# Editing a nanobody against a UspA domain-containing protein, one mutant at a time

The target is a UspA domain-containing protein from Pseudomonadota.

Target sequence: MFNRIMTPVDLAHVDKLERALDCAADLAKHYGLPITYVGVTSSAPGALGHNPKEFSQKLQSFVDGEIDKRGIEATAHTAMANDPATEIDNALIHAIDDTGADLVVMASHLPGAVEYIWPSNGGKIAQHAKCSVMLVRP

Starting nanobody, with residues numbered sequentially along the chain: EVQLVESGGGLVQPGGSLRLSCTASGMIFNILSMGWYRQAPGNQRELAATITSRGIPLYADSVKGRFTISRDKNTVYLQMNSLKPEDTAVYYCHLRLRVSSRKSEQYWGQGTQVTVSS

Computed backbone of the complex, before any changes:
Amino acid sequence: MFNRIMTPVDLAHVDKLERALDCAADLAKHYGLPITYVGVTSSAPGALGHNPKEFSQKLQSFVDGEIDKRGIEATAHTAMANDPATEIDNALIHAIDDTGADLVVMASHLPGAVEYIWPSNGGKIAQHAKCSVMLVRP
Amino acid sequence: EVQLVESGGGLVQPGGSLRLSCTASGMIFNILSMGWYRQAPGNQRELAATITSRGIPLYADSVKGRFTISRDKNTVYLQMNSLKPEDTAVYYCHLRLRVSSRKSEQYWGQGTQVTVSS
Repeated sequence: MFNRIMTPVDLAHVDKLERALDCAADLAKHYGLPITYVGVTSSAPGALGHNPKEFSQKLQSFVDGEIDKRGIEATAHTAMANDPATEIDNALIHAIDDTGADLVVMASHLPGAVEYIWPSNGGKIAQHAKCSVMLVRP
Repeated sequence: EVQLVESGGGLVQPGGSLRLSCTASGMIFNILSMGWYRQAPGNQRELAATITSRGIPLYADSVKGRFTISRDKNTVYLQMNSLKPEDTAVYYCHLRLRVSSRKSEQYWGQGTQVTVSS
């Protein structure tokens, strides 16, 4: 039986995650599990306002909203990557270890989206060998 | 009617320990979680620790390794070790009950003050 759910979120495209968020919340309530929502942001200095503190505050606000909306227990976890476009899979894999998750519930890749916004290959995450992955298609 | 009775707060020096307890009474059914949120002056209420119906703990990063949550039936305990001035807050007991497959209700205690200062 699973103990902890991790759900990666893309704060810029939350409207496209609704079905995955529903699935994660339903499983969490059914099994009595907590959820950790994980967002990935840049650790590199950026002129365009990539502030990890600001990102974490936005992520926490999103998570507080999900707790109220869905009646679950959850926390926010900010994962850092120098270049999220190329490092998102590794950042998410490290987040599995950091959060202690044994189930990942995540949205699948959207048609026409940049392939590395979300891992297009849940198999790589599952090949971490310590975690089950549920890919939720739109 | 659901009631939450909290105890265990107080004044403690940095590095000290406190143990909070909270007992739920009344029409208690289908507990989803029990735990504590805390609120320092000027801040929003935030999760400190909660434990789910399956006995799985969830901690804020700021308290991991220092706080330990546990539950025995309708009573939840928070052991707070290595307390820091930043832990100073009102701690509110929190209970979430399942009322249907997708709906829950929350209940809050009156709050207990924890003060960490020299």

Structures and binding outcomes alike are predictions computed from modelled complexes of the two proteins, not measurements.

## Serine 53 to arginine, with serine 104 to threonine

The double mutant carrying arginine 53 and threonine 104 should bind the target far less tightly than the template, the best design so far, which here was the starting nanobody. The template therefore stayed as it was. Ser53, in the binder's second binding loop (CDR2), had only grazed the target's Gly32. Ser104, in the third loop (CDR3), had made a similarly light contact with the target's Gly71. In the mutant, the model could not place either new side chain with confidence. Arginine is much larger than serine and charged, so it may have been hard to fit, but the pair cannot say which edit did the damage.

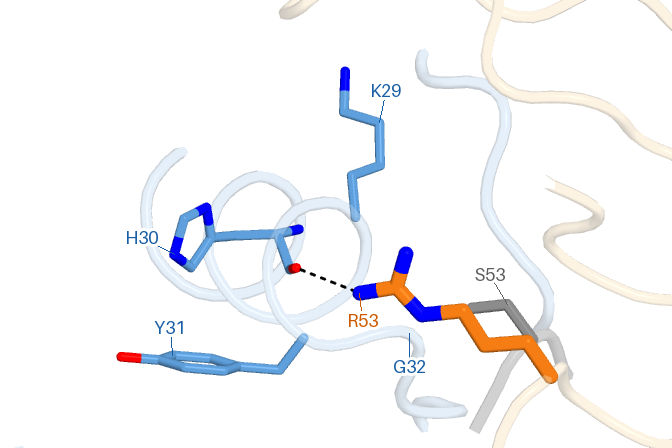
Serine 53 to arginine, near the target's Lys29, His30, Tyr31 and Gly32, with the old side chain in gray, the new one in orange and the target's residues in blue. Here and below, any dashes link polar atoms that lie close in one sampled model; a bond that most other predictions lack is treated as absent in the text.

## Leucine 32 to threonine, with isoleucine 56 to glutamate

With threonine 32 and glutamate 56 applied, binding to the target was presumably much reduced, and the template was kept. Leu32, in the binder's first loop (CDR1), had only light contacts with the target's Lys29 and Gly71. Ile56, in CDR2, was more deeply involved, packing against the target's Asn3, Arg4 and Pro34. Neither replacement settled into a reliable position. Glutamate gives up isoleucine's greasy surface, a plausible cost beside Pro34, though the leucine edit may have contributed too.

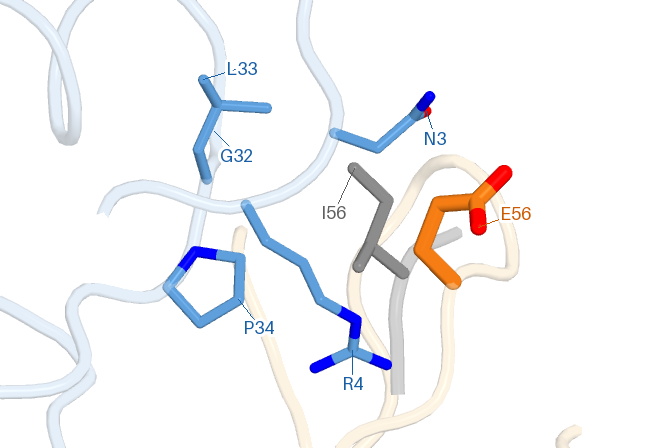
Isoleucine 56 to glutamate, near the target's Asn3, Arg4, Gly32, Leu33 and Pro34.

## Isoleucine 56 to glutamate, with arginine 96 to serine

The predicted affinity conferred by glutamate 56 and serine 96 trailed that of the template by a wide margin, so neither edit was carried forward. Ile56 had the same packing role as before. Arg96, in CDR3, had packed on the target's Gly71 and formed a salt bridge with its Glu73. Serine is short and uncharged, so it could not replace that salt bridge. The model gave no dependable placement for either new residue, and the loss cannot be divided between them.

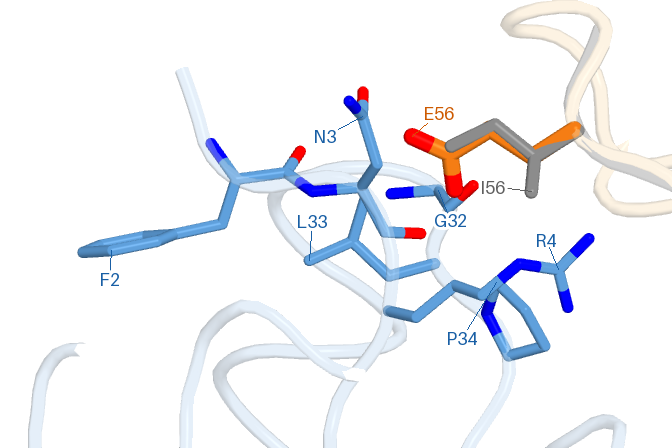
Isoleucine 56 to glutamate, laid onto the earlier design's pose, near the target's Phe2, Asn3, Arg4, Gly32, Leu33 and Pro34.

## Serine 104 to threonine

Swap in threonine 104 alone and the binder ended up a weaker binder by prediction, so the template did not change. This was a plain loss, smaller than the one predicted when arginine 53 came along as well. Ser104 had only brushed the target's Gly71, and the threonine had no confident position in the model. The edit adds just one methyl group, and the contacts do not explain why that should cost binding.

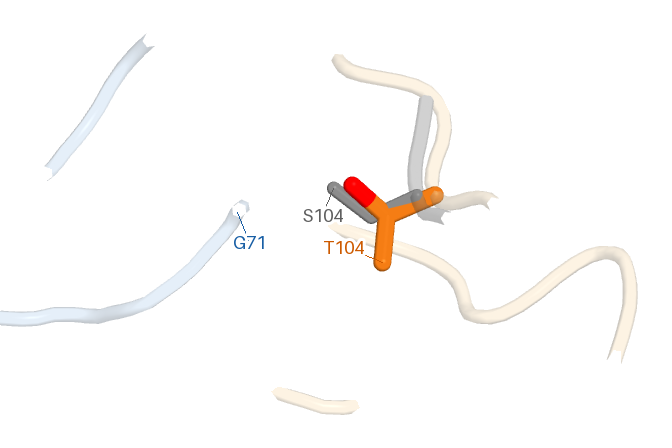
Serine 104 to threonine, laid onto the earlier design's pose, beside the target's Gly71.

## Serine 33 to glycine, with proline 57 to glutamate

The mutant with glycine 33 and glutamate 57 should bind the target more tightly than the template, and it became the new template. Ser33, in CDR1, had hydrogen-bonded to the target's Glu73; glycine, with no side chain, kept only a faint contact there. Thr50 of the binder now hydrogen-bonded to Glu73 instead, and the binder's Asp61 gained a hydrogen bond to the target's His77. At position 57, in CDR2, the backbone hydrogen bond to the target's Arg4 survived the change. Glutamate's negative charge may also suit that arginine, but the two edits came together and share the credit.

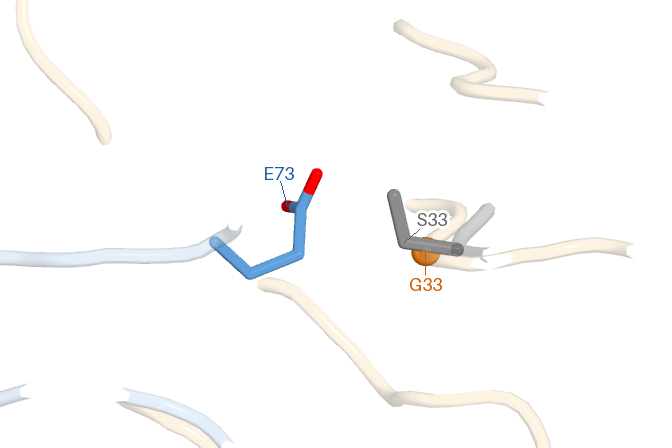
Serine 33 to glycine, beside the target's Glu73.

## Leucine 32 to glutamate

With glutamate 32 applied, binding to the target was presumably much reduced, and the template stayed put. Leu32 had lain lightly against the target's Lys29, Gly71 and Glu73. The glutamate found no trustworthy position in the model. Its negative charge could have attracted Lys29 but would tend to repel Glu73, so charge alone gave no clear verdict at this spot.

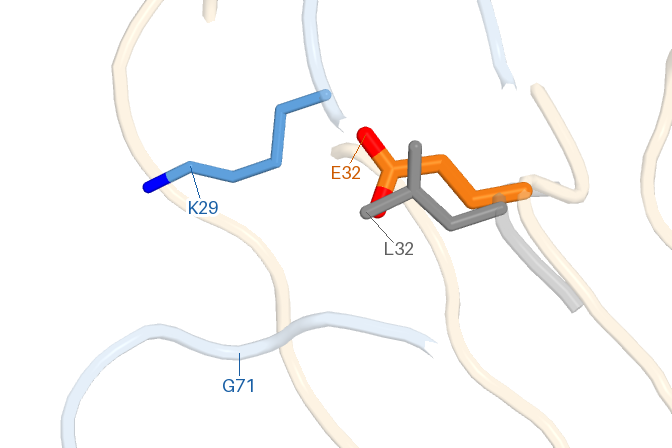
Leucine 32 to glutamate, laid onto the earlier design's pose, near the target's Lys29 and Gly71.

## Serine 53 to arginine, with serine 104 to threonine, on the updated template

Swap in arginine 53 and threonine 104 on this template and the binder ended up a stronger binder by prediction. Both edits were carried forward, although the same pair had been predicted to do badly on the starting nanobody. The difference in background was glycine 33 and glutamate 57. Thr104 now packed on the target's Lys29 and Gly71, replacing a hydrogen bond that Ser104 had made to the backbone of Gly71. Arg53 still had no steady partner. Elsewhere, the binder's Leu32 packed on Lys29 and its Arg96 on Glu73, while Thr52 lost its hydrogen bond to the backbone of Gly32. Threonine's extra methyl group may have helped the packing, but the contacts do not show why the background mattered so much.

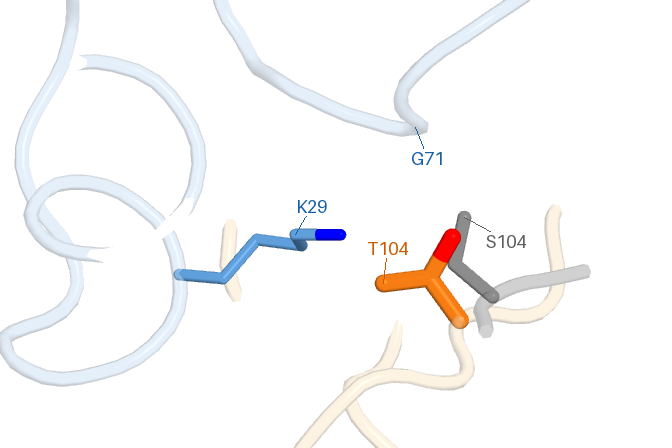
Serine 104 to threonine, near the target's Lys29 and Gly71.

## Isoleucine 56 to leucine

The predicted affinity conferred by leucine 56 trailed that of the template by a wide margin, and isoleucine was retained. Ile56 was still packing on the target's Asn3, Arg4 and Pro34. Leucine is just as greasy and has the same number of atoms, yet the model could not position it with confidence. Since size and polarity barely differ, the likeliest culprit is shape: the two side chains branch at different points.

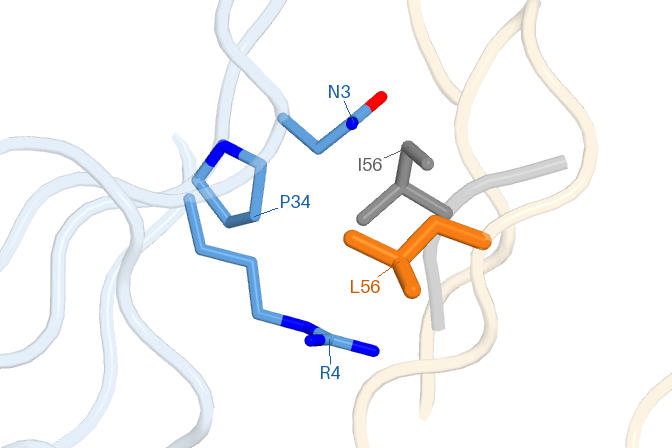
Isoleucine 56 to leucine, near the target's Asn3, Arg4 and Pro34.

## Leucine 32 to glutamate, on the updated template

The glutamate 32 mutant should bind the target more tightly than the template, this time with arginine 53 and threonine 104 in the background, and it became the new template. Leu32 had packed on the target's Lys29; Glu32 made only a slight contact with Glu73. That contact pairs two negative charges, so it hardly accounts for the gain. The visible improvements lay elsewhere: the binder's Gln44 hydrogen-bonded to the target's Ser61, and Thr52 regained its hydrogen bond to the backbone of Gly32 and packed on Glu73. Against that, Arg96 lost contacts with Ile72 and its packing on Glu73. How the edit brought about these shifts remains unclear.

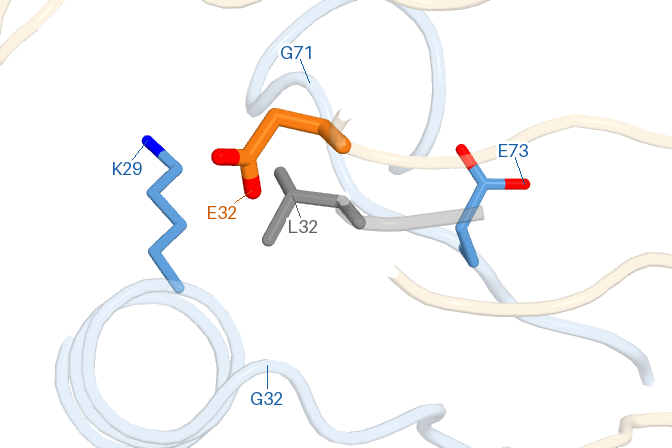
Leucine 32 to glutamate, near the target's Lys29, Gly32, Gly71 and Glu73.

## Leucine 58 to valine

With valine 58 applied, binding to the target was presumably much reduced, so leucine stayed in the template. Leu58, in CDR2, had packed on the target's Pro34, Ala74 and Thr75; valine kept only Pro34. Valine is one carbon shorter, which probably left it unable to cover the whole patch. The binder also lost Thr50's hydrogen bond to Glu73 and Thr52's to the backbone of Gly32. A new contact between the binder's Glu46 and the target's Gln60 did not make up for this.

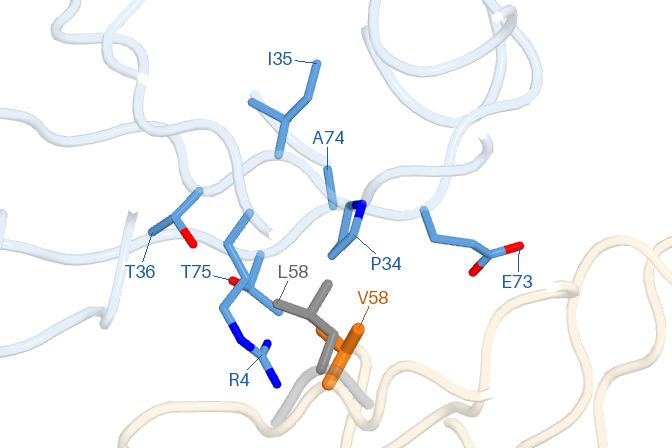
Leucine 58 to valine, near the target's Arg4, Pro34, Ile35, Thr36, Glu73, Ala74 and Thr75.

## Glycine 33 to arginine, with tyrosine 59 to phenylalanine

Swap in arginine 33 and phenylalanine 59 and the binder ended up a far weaker binder by prediction, leaving the template unchanged. Gly33 had lightly touched the target's Glu73, and Tyr59, in CDR2, had done the same to Thr75. Neither new side chain had a dependable position. Arginine's positive charge should in principle suit Glu73, so its bulk is the more plausible problem, though the tyrosine edit cannot be excluded.

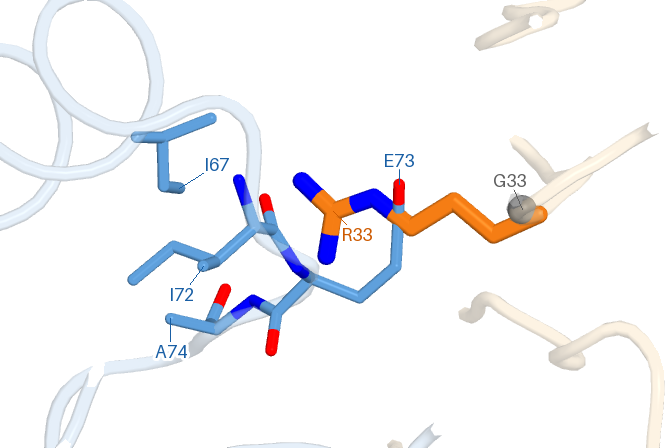
Glycine 33 to arginine, laid onto the earlier design's pose, near the target's Ile67, Ile72, Glu73 and Ala74.

## Isoleucine 56 to alanine, with tyrosine 59 to phenylalanine

The mutant with alanine 56 and phenylalanine 59 should bind the target far less tightly than the template, and neither edit was kept. Alanine still packed on the target's Pro34 but no longer reached Asn3 or Arg4, as expected of such a small side chain. Phe59 kept the light touch on Thr75 that Tyr59 had made. Hydrogen bonds from the binder's Thr50, Thr52 and Arg53 also disappeared. The pair shares the blame, even if the visible loss at position 56 was greater.

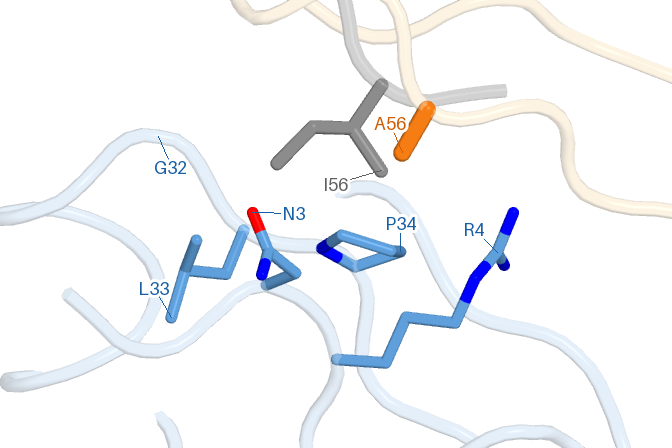
Isoleucine 56 to alanine, near the target's Asn3, Arg4, Gly32, Leu33 and Pro34.

## Threonine 52 to aspartate

The predicted affinity conferred by aspartate 52 trailed that of the template by a wide margin, and threonine remained. Thr52, in CDR2, had hydrogen-bonded to the backbone of the target's Gly32 and packed on Gly32, Leu33, Pro34 and Glu73. The aspartate had no reliable placement. It is close to threonine in size but negatively charged, so repulsion from Glu73 is a reasonable explanation.

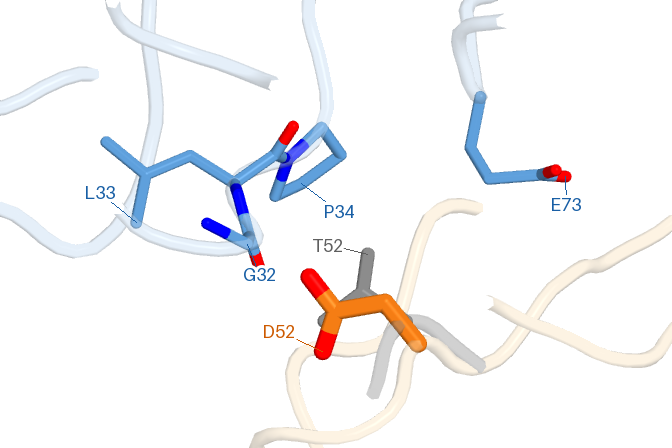
Threonine 52 to aspartate, laid onto the earlier design's pose, near the target's Gly32, Leu33, Pro34 and Glu73.

## Isoleucine 56 to valine

With valine 56 applied, binding to the target was presumably reduced, so isoleucine held its place. The loss was plain, but smaller than those predicted for the other mutants at this position. Valine kept the packing on the target's Arg4 and Pro34 and gave up Asn3, consistent with its being one carbon smaller. The binder's Gln106 also lost its hydrogen bond to the target's Asp68.

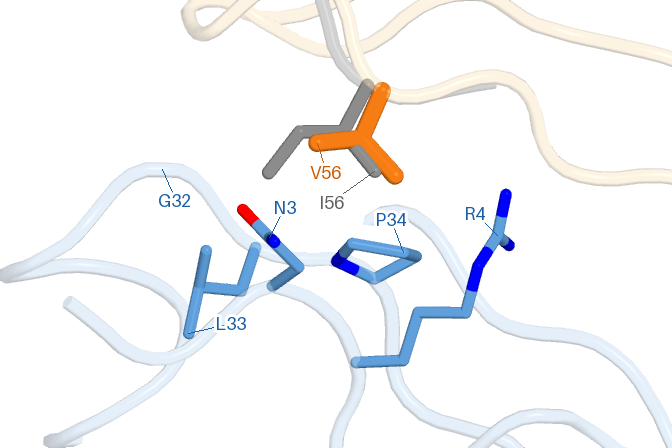
Isoleucine 56 to valine, near the target's Asn3, Arg4, Gly32, Leu33 and Pro34.

## Arginine 53 to serine

Swap in serine 53 and the binder ended up a far weaker binder by prediction, so the template kept its arginine. By this stage Arg53 hydrogen-bonded to the backbone of the target's Lys29 and His30 and packed on Gly32. Serine, the residue originally found here, had no confident position. It is probably too short to make the same set of contacts.

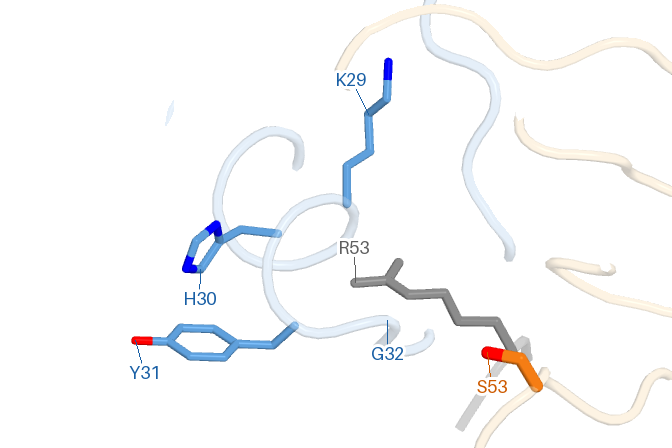
Arginine 53 to serine, near the target's Lys29, His30, Tyr31 and Gly32.

## Arginine 53 to serine, with leucine 58 to valine

The mutant with serine 53 and valine 58 should bind the target far less tightly than the template, which was left alone. Each edit had been predicted to cost a great deal by itself, and here the model placed neither residue with confidence. The pair put at risk both Arg53's hydrogen bonds and Leu58's packing on the target's Pro34, Ala74 and Thr75. Two smaller side chains probably could not cover the same surface.

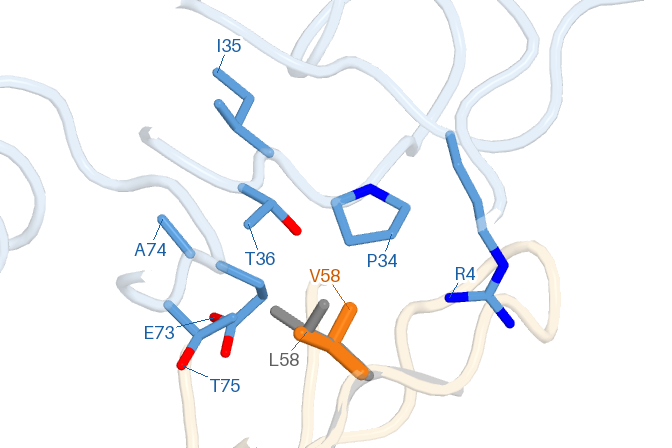
Leucine 58 to valine, laid onto the earlier design's pose, near the target's Arg4, Pro34, Ile35, Thr36, Glu73, Ala74 and Thr75.

## Arginine 54 to glutamate

The predicted affinity conferred by glutamate 54 trailed that of the template by a wide margin, and arginine was retained. Arg54, in CDR2, had hydrogen-bonded to the backbone of the target's Phe2 and Tyr31 and to Asn3, while packing on Gly32. The glutamate had no dependable position. It is shorter than arginine and carries the opposite charge, so it was probably a poor stand-in for that network.

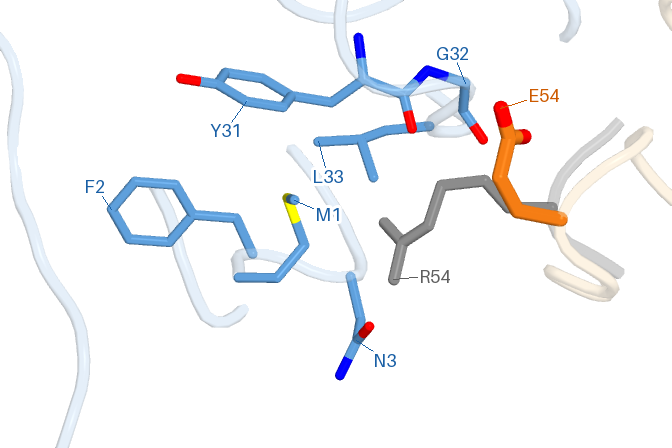
Arginine 54 to glutamate, laid onto the earlier design's pose, near the target's Met1, Phe2, Asn3, Tyr31, Gly32 and Leu33.

## The best design

The best design overall was the template set by glutamate 32 on its second appearance. It differs from the starting nanobody by glutamate 32, glycine 33, arginine 53, glutamate 57 and threonine 104, and is predicted to bind far more tightly than that starting point.

Final nanobody: EVQLVESGGGLVQPGGSLRLSCTASGMIFNIEGMGWYRQAPGNQRELAATITRRGIELYADSVKGRFTISRDKNTVYLQMNSLKPEDTAVYYCHLRLRVSSRKTEQYWGQGTQVTVSS

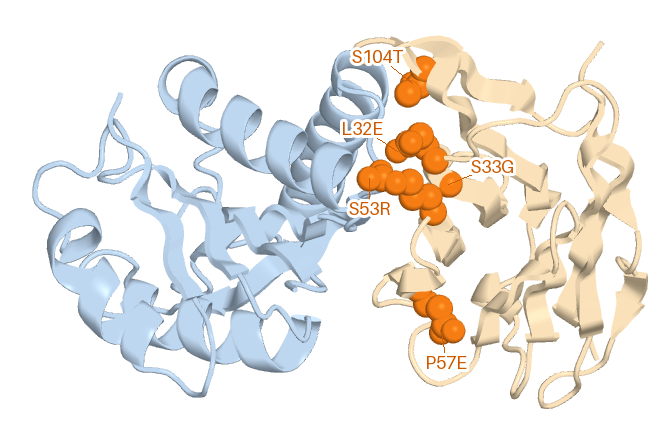
The whole final complex, with the target in pale blue, the binder in pale orange and the side chains that differ from the start as orange spheres.

## What this target wants from a binder

The predictions favor a binder whose second loop does most of the work. Position 56 wants isoleucine against the target's Asn3, Arg4 and Pro34: valine was the mildest loss, leucine did far worse, and alanine and glutamate failed in company with other edits. Position 58 wants leucine, long enough to cover Pro34, Ala74 and Thr75.

Between those greasy contacts, the predictions favor polar and positively charged side chains. Threonine 52 suits Gly32 and its neighbors, where aspartate did not. Arginine 54 serves the stretch from Phe2 to Gly32, and glutamate there is best avoided. Arginine 53 is favored in the final background, although it arrived with threonine 104 and that pair looked poor on the starting nanobody. Threonine 104 alone was also a loss there.

The target's Glu73 is a recurring partner, met by threonine 50 and arginine 96. Threonine 50 was never edited, and arginine 96 was changed only alongside isoleucine 56, so their individual worth is still inferred. Near Glu73, position 33 seems to want something small: glycine came in with glutamate 57 on a winning mutant, while arginine, paired with phenylalanine 59, did badly.

Glutamate 32 carries the strongest caution. It was predicted to hurt in one background and help in the next, so edits at the rim of this interface are worth retesting whenever the template changes.